# Mutating a Minibinder Against a DUF6933 Domain-Containing Protein

The target is a DUF6933 domain-containing protein from *Paremcibacter congregatus*; the sequence shown may be one domain of it.

Target sequence: MLHFHLTQKLAKATGSDLAPVPEDLAALDAWYVNRVKIHGFGAFLIFTQRDSLFSILLDAPPRQPFFKSVDRFKDRLTQLTGRDLYADSPTFITCKTNSRSVLGCMNDFAFILKFEVHRQYDASRSVDLGIIETTINNMPITPLGPDYASERFEKLVAEQYG

Starting minibinder: SFSPETQKLFNMTMALLEDPISRAPGSSKLMEYWTVYRKALRLFDKVINGDKDPEKAQKDIEKLQKENDAIQ

Predicted structure:
Amino acid sequence: MLHFHLTQKLAKATGSDLAPVPEDLAALDAWYVNRVKIHGFGAFLIFTQRDSLFSILLDAPPRQPFFKSVDRFKDRLTQLTGRDLYADSPTFITCKTNSRSVLGCMNDFAFILKFEVHRQYDASRSVDLGIIETTINNMPITPLGPDYASERFEKLVAEQYG
Amino acid sequence: SFSPETQKLFNMTMALLEDPISRAPGSSKLMEYWTVYRKALRLFDKVINGDKDPEKAQKDIEKLQKENDAIQ
Repeated sequence: MLHFHLTQKLAKATGSDLAPVPEDLAALDAWYVNRVKIHGFGAFLIFTQRDSLFSILLDAPPRQPFFKSVDRFKDRLTQLTGRDLYADSPTFITCKTNSRSVLGCMNDFAFILKFEVHRQYDASRSVDLGIIETTINNMPITPLGPDYASERFEKLVAEQYG
Repeated sequence: SFSPETQKLFNMTMALLEDPISRAPGSSKLMEYWTVYRKALRLFDKVINGDKDPEKAQKDIEKLQKENDAIQ
């Protein structure tokens, strides 16, 4: 079952209760969510997979309930993987964060997102979040290896559904 | 739109930022380029949030350019 790790601030903003994190939470069920406000461009959501750091970027329209963002997350993930990983999983759990390392990486992604939004808008008067996703997911952001988030995520999917 | 001072910083930041992989494919220098990248991104964010003077940030970006040039 999908689990979204929310900070206390984001949980309050979305009206979400925070369950304890299960001891045996499967990798593909575990996603962190961060909300990023960019002055003049509104708000965005970063969904980051706990183990691979694979990330999905969505706009966050004002007053859109969180479950709508989850629906768009599932649709985007299906578009990117060619597979409906959560086909018969209509429910999700919001839970506590338990990794400073993942949150630290998501902070870096937020800085990349902010700069890239301004850069794209300056160049073309539009923003393509898919281009920014590709930058984040194909960048060597881990200090221990050359693996990209996209490659690590592909391995996780192959292990589960392979 | 940006003030003239913030626009100058933005242009300097774009000129500094290149994909670290493009500079150092398979290199031990990759994390040094990424460190400069992260500092530049954080500096820009401080300026657009009003937490740092854009003219002072221009001087800091010049120092980051020197750090970047020294990585090879």

Every structure and binding effect described here is computed, not measured.

## Helix 2 beside the Pro140 loop

The first mutant carries Leu30Val and Met31Gln, both in the binder's helix 2. Its computed binding stays about the same, so the starting design remains the best design so far. In that design, Leu30 rests against the target's Pro140, while Met31 only grazes the target's Thr142. Val30 keeps the proline contact, and Gln31 grazes Thr142 much as before. The small effect is perhaps unsurprising, since valine is still nonpolar and residue 31 has little contact to lose.

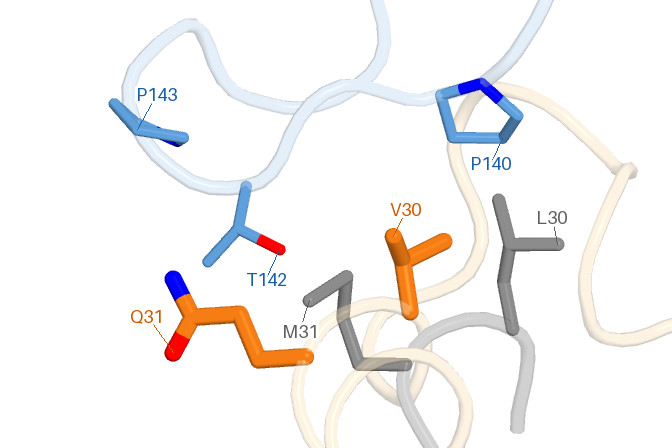
Leu30Val and Met31Gln near the target's Pro140, Thr142 and Pro143, with old side chains in gray, new ones in orange and target residues in blue. Here and below, any dashes link polar atoms that lie close in one sampled model; the discussion ignores those that don't recur across predictions.

## The two helices around Phe115

The next mutant combines Met14Trp in helix 1 with Leu41Glu in helix 2. Computed binding goes down sharply, and the mutant is set aside. In the best design so far, Met14 touches the target's Phe115 and Arg119, and Leu41 sits against the target's Ile112 and Phe115. The model cannot place this mutant reliably, so there are no new contacts to compare. One plausible problem is Glu41, which brings a negative charge to a spot where leucine meets nonpolar side chains. Trp14 may contribute too, and the pair cannot be separated.

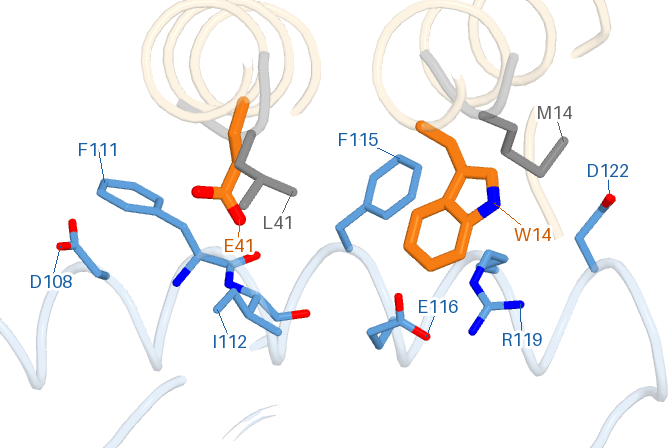
Met14Trp and Leu41Glu, laid onto the earlier design's pose, near the target's Phe111, Ile112, Phe115 and Arg119.

Another mutant makes two changes in helix 1, Gln7Arg and Met14Ala. Its computed binding goes up, and it becomes the best design so far. Gln7 had only skimmed the target's Asp122, whereas Arg7 forms a salt bridge with it. Ala14 still touches the target's Phe115 but gives up Met14's contact with Arg119. Elsewhere, the binder's Phe2 now reaches Asp122 and Leu17 lets go of Phe115. Opposite charges make the pairing of Arg7 with Asp122 a likely help, but the mutations arrive together, so neither can claim the gain.

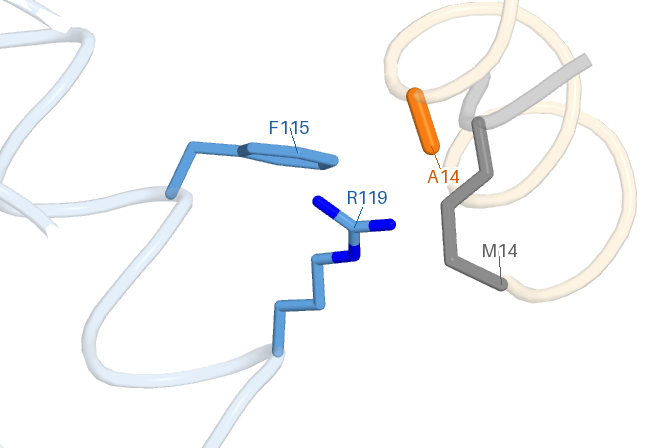
Met14Ala near the target's Phe115 and Arg119, with the old binder laid onto the new pose.

Three helix 2 mutations follow in one mutant: Arg38Glu, Leu41Phe and Ile48Leu. Computed binding falls a long way, and the best design so far is unchanged. There, Arg38 makes a salt bridge with the target's Asp108, Leu41 lies against the target's Phe111, Ile112 and Phe115, and Ile48 touches the target's His118. Again the mutant has no dependable modelled position. Glu38 would put a negative charge near the negative Asp108, which probably hurts. The other two mutations exchange one nonpolar side chain for another, and their share is unknown.

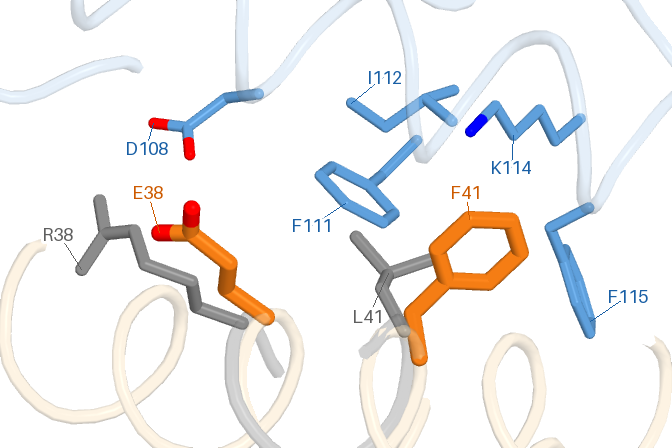
Leu41Phe and Arg38Glu, laid onto the earlier design's pose, near the target's Asp108, Phe111, Ile112 and Phe115.

Phe10Tyr in helix 1 is tried with Ala57Thr in helix 3. The result is a large drop in computed binding, and neither mutation is kept. Phe10 lies against the target's Phe115 and Arg119, and Tyr10 still touches both. Residue 57 has no steady target contact before or after. The binder's Phe44 does lose the target's His118, but these contacts hardly account for so large a drop. Tyrosine's added polar hydroxyl may suit this largely nonpolar spot poorly.

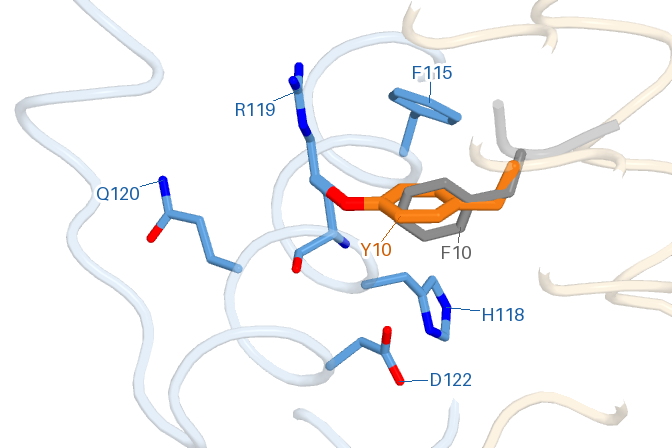
Phe10Tyr near the target's Phe115, His118, Arg119 and Asp122.

Next, Ala14Met is paired with Arg23Lys, both in helix 1. Computed binding goes down, so the best design so far keeps Ala14 and Arg23. Met14 recovers the contact with the target's Arg119 while holding on to Phe115. Arg23 had brushed the target's Pro140 and Tyr148, but Lys23 has no steady contact. Farther away, the binder's Phe2 loses Asp122 and Pro25 loses Pro146. These changes pull in different directions and do not show which mutation is responsible.

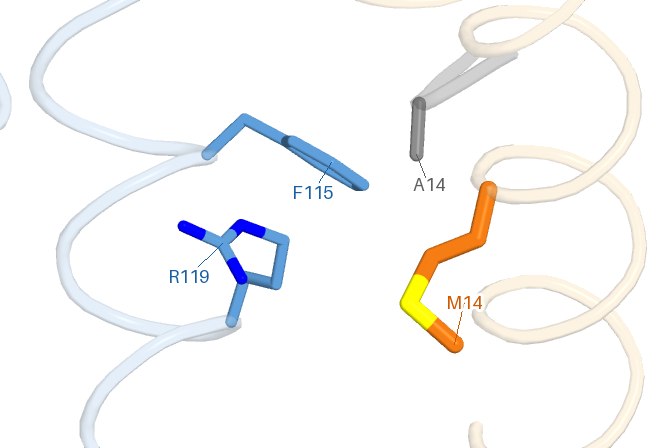
Ala14Met near the target's Phe115 and Arg119.

Position 10 changes again in a mutant with Phe10His and Met31Lys. Computed binding goes down, though less steeply than with Phe10Tyr and Ala57Thr. His10 keeps the target's Phe115 and Arg119, and its side chain adds a hydrogen bond to the backbone of Phe115. In helix 2, Met31 rests on the target's Thr142, whereas Lys31 makes only loose contact with Pro140, Thr142 and Gly145. The binder's Pro25 and Phe44 also lose Pro146 and His118. Histidine is more polar than phenylalanine, which may offset the benefit of its new hydrogen bond.

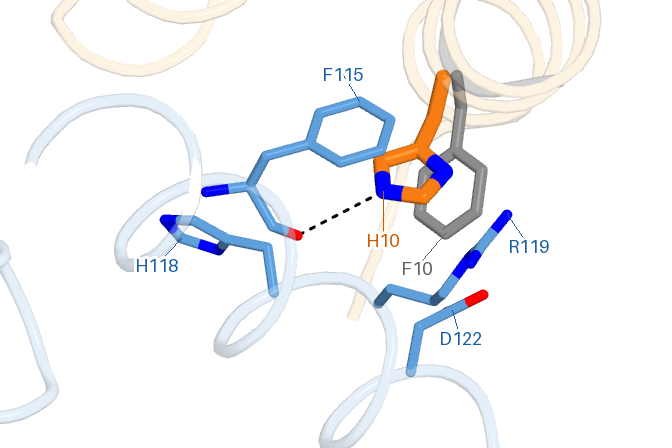
Phe10His near the target's Phe115, His118, Arg119 and Asp122.

## From the Trp34 corner to Lys114

One mutant changes three contact residues together: Pro25Met in a loop, and Trp34Tyr and Phe44Gln in helix 2. Computed binding goes down steeply, and the best design so far stands. Pro25 touches the target's Pro140, Pro146 and Tyr148, while Met25 has only a faint contact with Pro146. Trp34 spans the target's Asp108, Ile112, Met139 and Ile141; Tyr34 holds on to Ile141 and gains a hydrogen bond to Asp108. Gln44 keeps the target's Phe115 but loses His118. The shared loss of nonpolar contact is a reasonable explanation, with no way to divide it among the three.

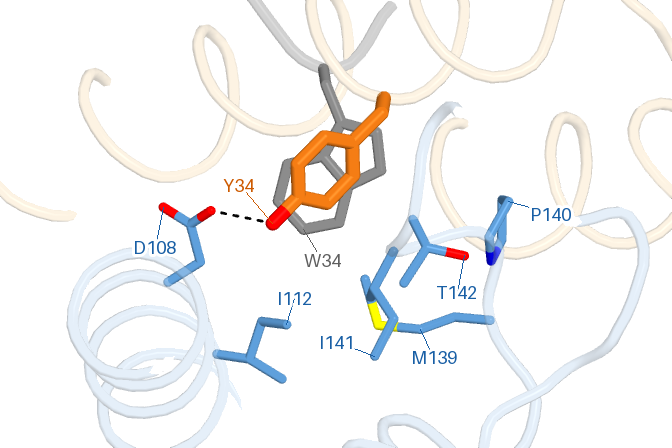
Trp34Tyr near the target's Asp108, Ile112, Met139, Pro140 and Ile141.

Leu17Phe and Arg23Glu, both in helix 1, make up another mutant. Its computed binding is lower, and neither mutation is carried forward. At this stage Leu17 brushes the target's Thr135 and Met139, and Arg23 brushes Pro140 and Tyr148; the new side chains have no steady target contact. The whole binder also shifts. Its Phe2, Ala14 and Pro25 lose Asp122, Phe115 and Pro146, while Met31 and Trp34 gain Pro140. Phenylalanine is larger than leucine and may not fit without that movement, though Glu23 could also play a part.

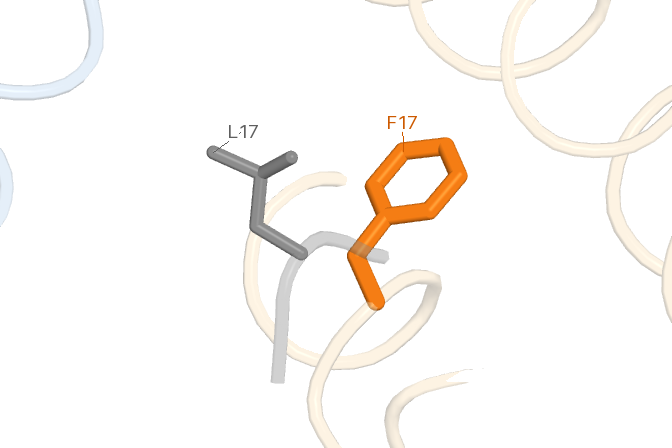
Leu17Phe, with the old binder laid onto the new pose and no target residue close enough to be drawn.

Two tyrosines enter helix 2 in the mutant with Arg38Tyr and Phe44Tyr. Computed binding goes down, leaving the best design so far in place. Tyr38 touches the target's Asp108 and Met139, and its side chain forms a hydrogen bond to the backbone of Pro140, but Arg38's salt bridge with Asp108 is gone. Tyr44 keeps the target's Phe115 and His118 and adds a hydrogen bond to His118. The new hydrogen bonds may not make up for losing the positive charge opposite Asp108.

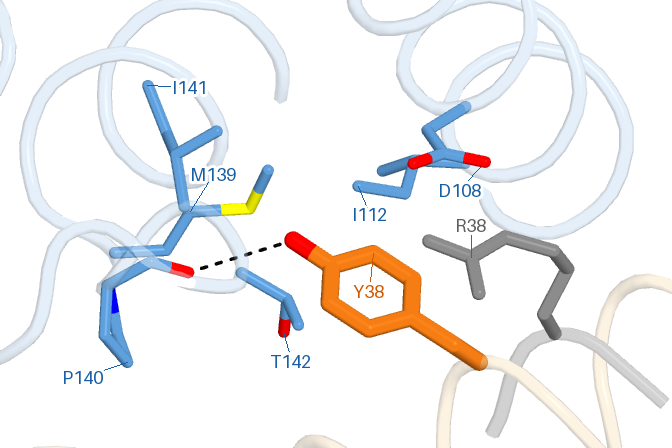
Arg38Tyr near the target's Asp108, Ile112, Met139, Pro140 and Ile141.

A further mutant spreads its mutations out: Thr13Val in helix 1, Gly26Glu in a loop and Ile48Asn in helix 2. Computed binding drops by a large margin, and all three are discarded. Val13 keeps Thr13's contact with the target's Phe115. Gly26 only skims the target's Gly145, and Glu26 finds no steady contact. Ile48 sits against the target's His118, which Asn48 scarcely reaches. Replacing nonpolar isoleucine with polar asparagine may weaken that contact, but the three effects remain tangled.

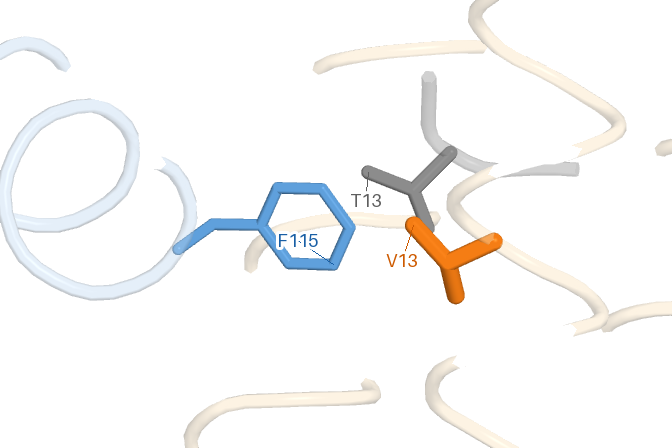
Thr13Val near the target's Phe115.

Arg38Tyr returns with Glu18Gln in helix 1 and Asp45Tyr in helix 2. Computed binding goes down sharply, so the best design so far does not change. Residue 18 has no steady target contact either way. Tyr38 now touches the target's Met139 but not Asp108. Asp45 had a salt bridge with the target's Lys114; Tyr45 instead touches Phe111, Lys114 and Phe115, and its side chain hydrogen-bonds to the backbone of Phe115. The binder also shifts, and its Phe2, Pro25 and Phe44 lose contacts. Giving up two charge pairs at once is a likely part of the cost.

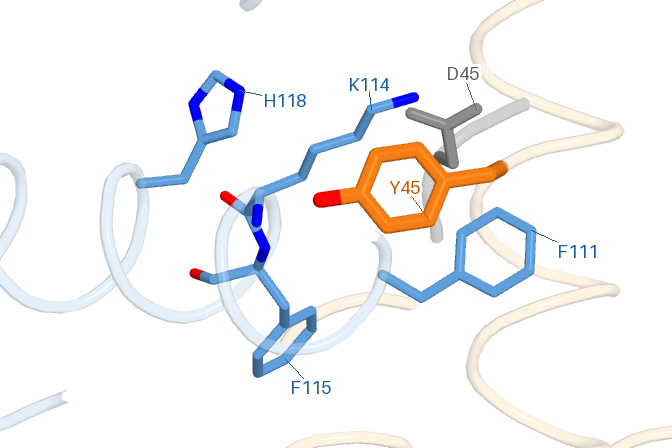
Asp45Tyr near the target's Phe111, Lys114, Phe115 and His118.

## The loop facing Pro146 and Tyr148

Here Leu9Phe in helix 1 joins Pro25Lys in the loop between helices 1 and 2. Computed binding goes up, and this mutant becomes the best design so far. Residue 9 has no steady target contact before or after. Lys25 keeps Pro25's contacts with the target's Pro140, Pro146 and Tyr148, and its side chain adds a hydrogen bond to the backbone of Pro146. The binder's Leu17 also regains the target's Phe115, while Ala14's contact there weakens. The added hydrogen bond may help, but no mutant tests Pro25Lys without Leu9Phe.

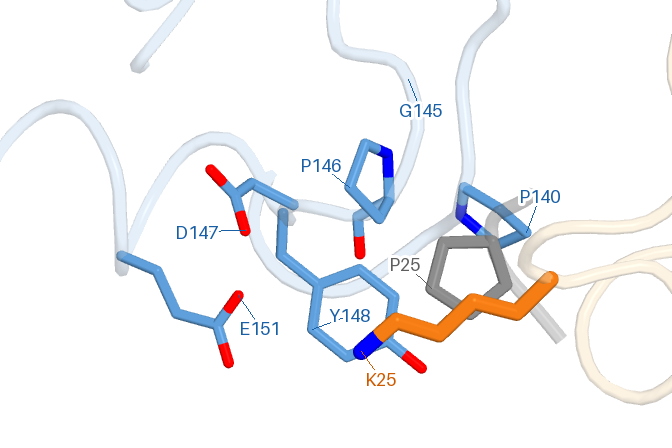
Pro25Lys near the target's Pro140, Pro146, Tyr148 and Glu151.

The same loop position changes once more in Lys25Glu, now with Arg42Ile in helix 2. Computed binding is essentially level, so the best design so far keeps Lys25 and Arg42. Glu25 gives up the target's Pro140 and Pro146 but makes a hydrogen bond to Tyr148. Arg42 and Ile42 both lie against the target's Phe111. Meanwhile, the binder's Trp34 loses Ile141 and its side chain's hydrogen bond to the backbone of Pro140. Small gains and losses may roughly cancel.

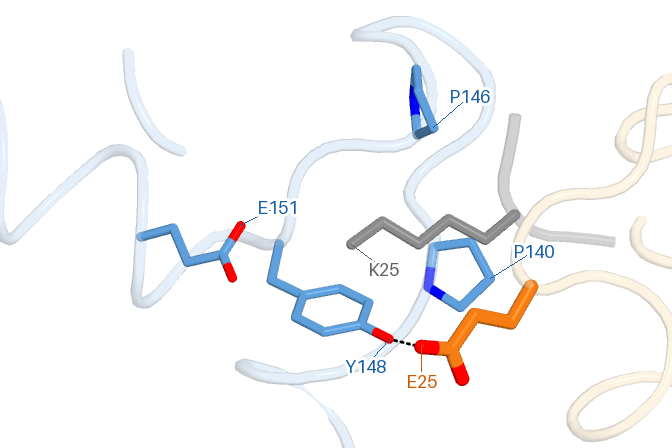
Lys25Glu near the target's Pro140, Pro146, Tyr148 and Glu151.

## Helix 1 across from Arg119 and Asp122

Phe10Met in helix 1 is combined with Asp45Trp in helix 2. Computed binding goes down heavily, and the mutant is dropped. Met10 keeps the target's Arg119 but loses Phe115. Trp45 touches the target's Phe111 and Lys114, yet the salt bridge that Asp45 made with Lys114 disappears. Neutral tryptophan cannot replace that charge pairing, which may explain part of the drop; the lost contact at position 10 may explain more.

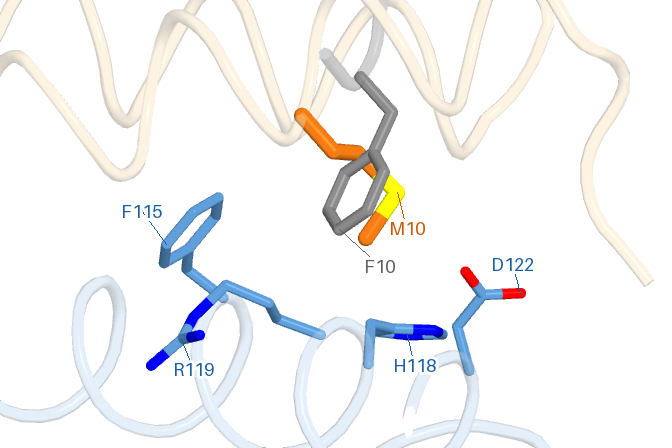
Phe10Met near the target's Phe115, His118, Arg119 and Asp122.

Ala14Met comes back alongside Pro20Ile in helix 1 and Leu64Ala in helix 3. Computed binding goes up, making this the new best design so far. Ala14 had only a slight contact with the target's Phe115; Met14 rests on both Phe115 and Arg119. Ile20 lightly touches the target's Ile141, where Pro20 had no steady contact, and residue 64 has none in either version. The binder's Ile21 and Leu30 gain Met139 and Pro146, although Lys25 and Trp34 lose some contacts. Methionine's longer nonpolar side chain may help here, but Ala14Met accompanied a drop when paired with Arg23Lys, so its effect alone is uncertain.

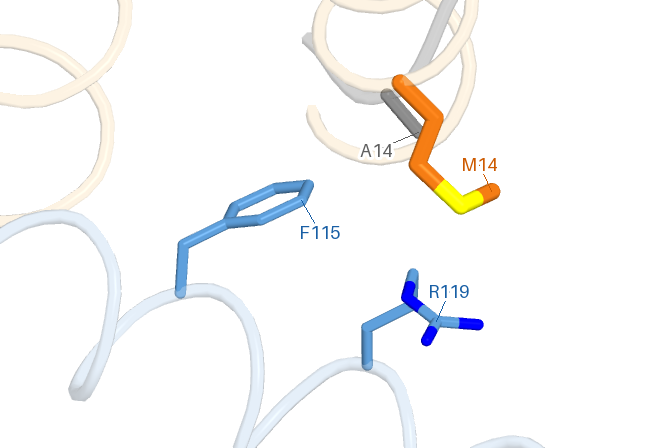
Ala14Met near the target's Phe115 and Arg119.

Arg7Gln and Phe10Tyr, both in helix 1, are combined in one mutant. Computed binding goes down sharply, and the best design so far is retained. Arg7's salt bridge with the target's Asp122 shrinks to a glancing touch from Gln7. Phe10 lies against the target's Phe115, Arg119 and Asp122, and Tyr10 loses the last of these. The binder's Met14 also loses Phe115. Uncharged glutamine cannot pair with Asp122 by charge, a likely cost that adds to whatever Tyr10 contributes.

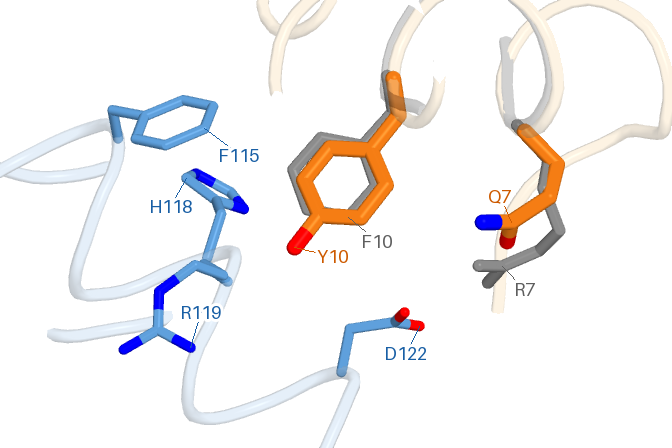
Phe10Tyr and Arg7Gln near the target's Phe115, His118, Arg119 and Asp122.

## The complete interface

The best design overall is the mutant that brought in Ala14Met, Pro20Ile and Leu64Ala. Its computed binding is far above that of the starting design. It differs from the start by Gln7Arg, Leu9Phe, Pro20Ile, Pro25Lys and Leu64Ala; residue 14 is methionine again, as it was at the outset.

Final design: SFSPETRKFFNMTMALLEDIISRAKGSSKLMEYWTVYRKALRLFDKVINGDKDPEKAQKDIEKAQKENDAIQ

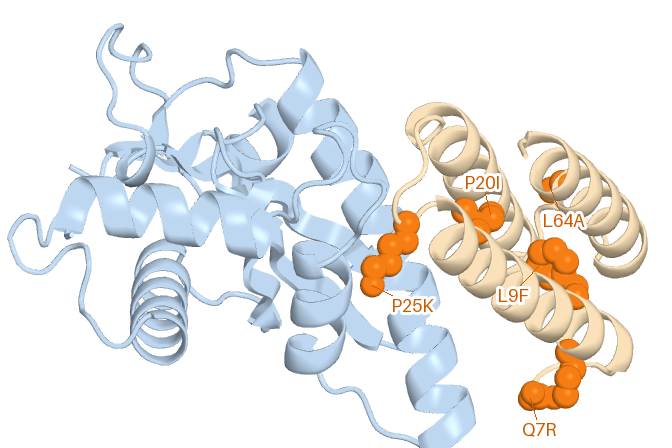
The whole final complex, with the target in pale blue, the binder in pale orange and the side chains that differ from the start as orange spheres.

## What this target wants from a binder

The predictions favor a nonpolar surface from two helices, framed by charge pairs. Around the target's Phe115, the binder's Phe10, Met14, Leu17, Leu41 and Phe44 supply most of that surface. Position 10 gives the most consistent lesson: tyrosine, histidine and methionine all accompany lower computed binding, so a nonpolar aromatic ring looks best, although each came with another mutation. Position 14 is less settled, because both alanine and methionine appear in improved designs. At position 41, both glutamate and phenylalanine accompany large drops, which makes leucine the safer choice.

Toward the target's Pro140 loop, Ile21, Leu30, Trp34 and Tyr37 provide further, mostly nonpolar contact. Leu30 seems to tolerate valine. Position 25 accepts lysine or glutamate with similar predicted results.

Charge should match the target: positive at binder positions 7 and 38, facing Asp122 and Asp108, and negative at 45, facing Lys114. Mutants that lose these charges all fall in computed binding, always with other mutations present. Arg42 also pairs with Asp108 in the final design, but isoleucine there, alongside Lys25Glu, costs little.

The predictions therefore advise against polar substitutions at position 10, a negative charge at 41 or 38, and large aromatic replacements for Asp45. Because nearly every lesson comes from combined mutations, single mutants would be the clearest next test, and whether any of these designs truly binds remains unknown.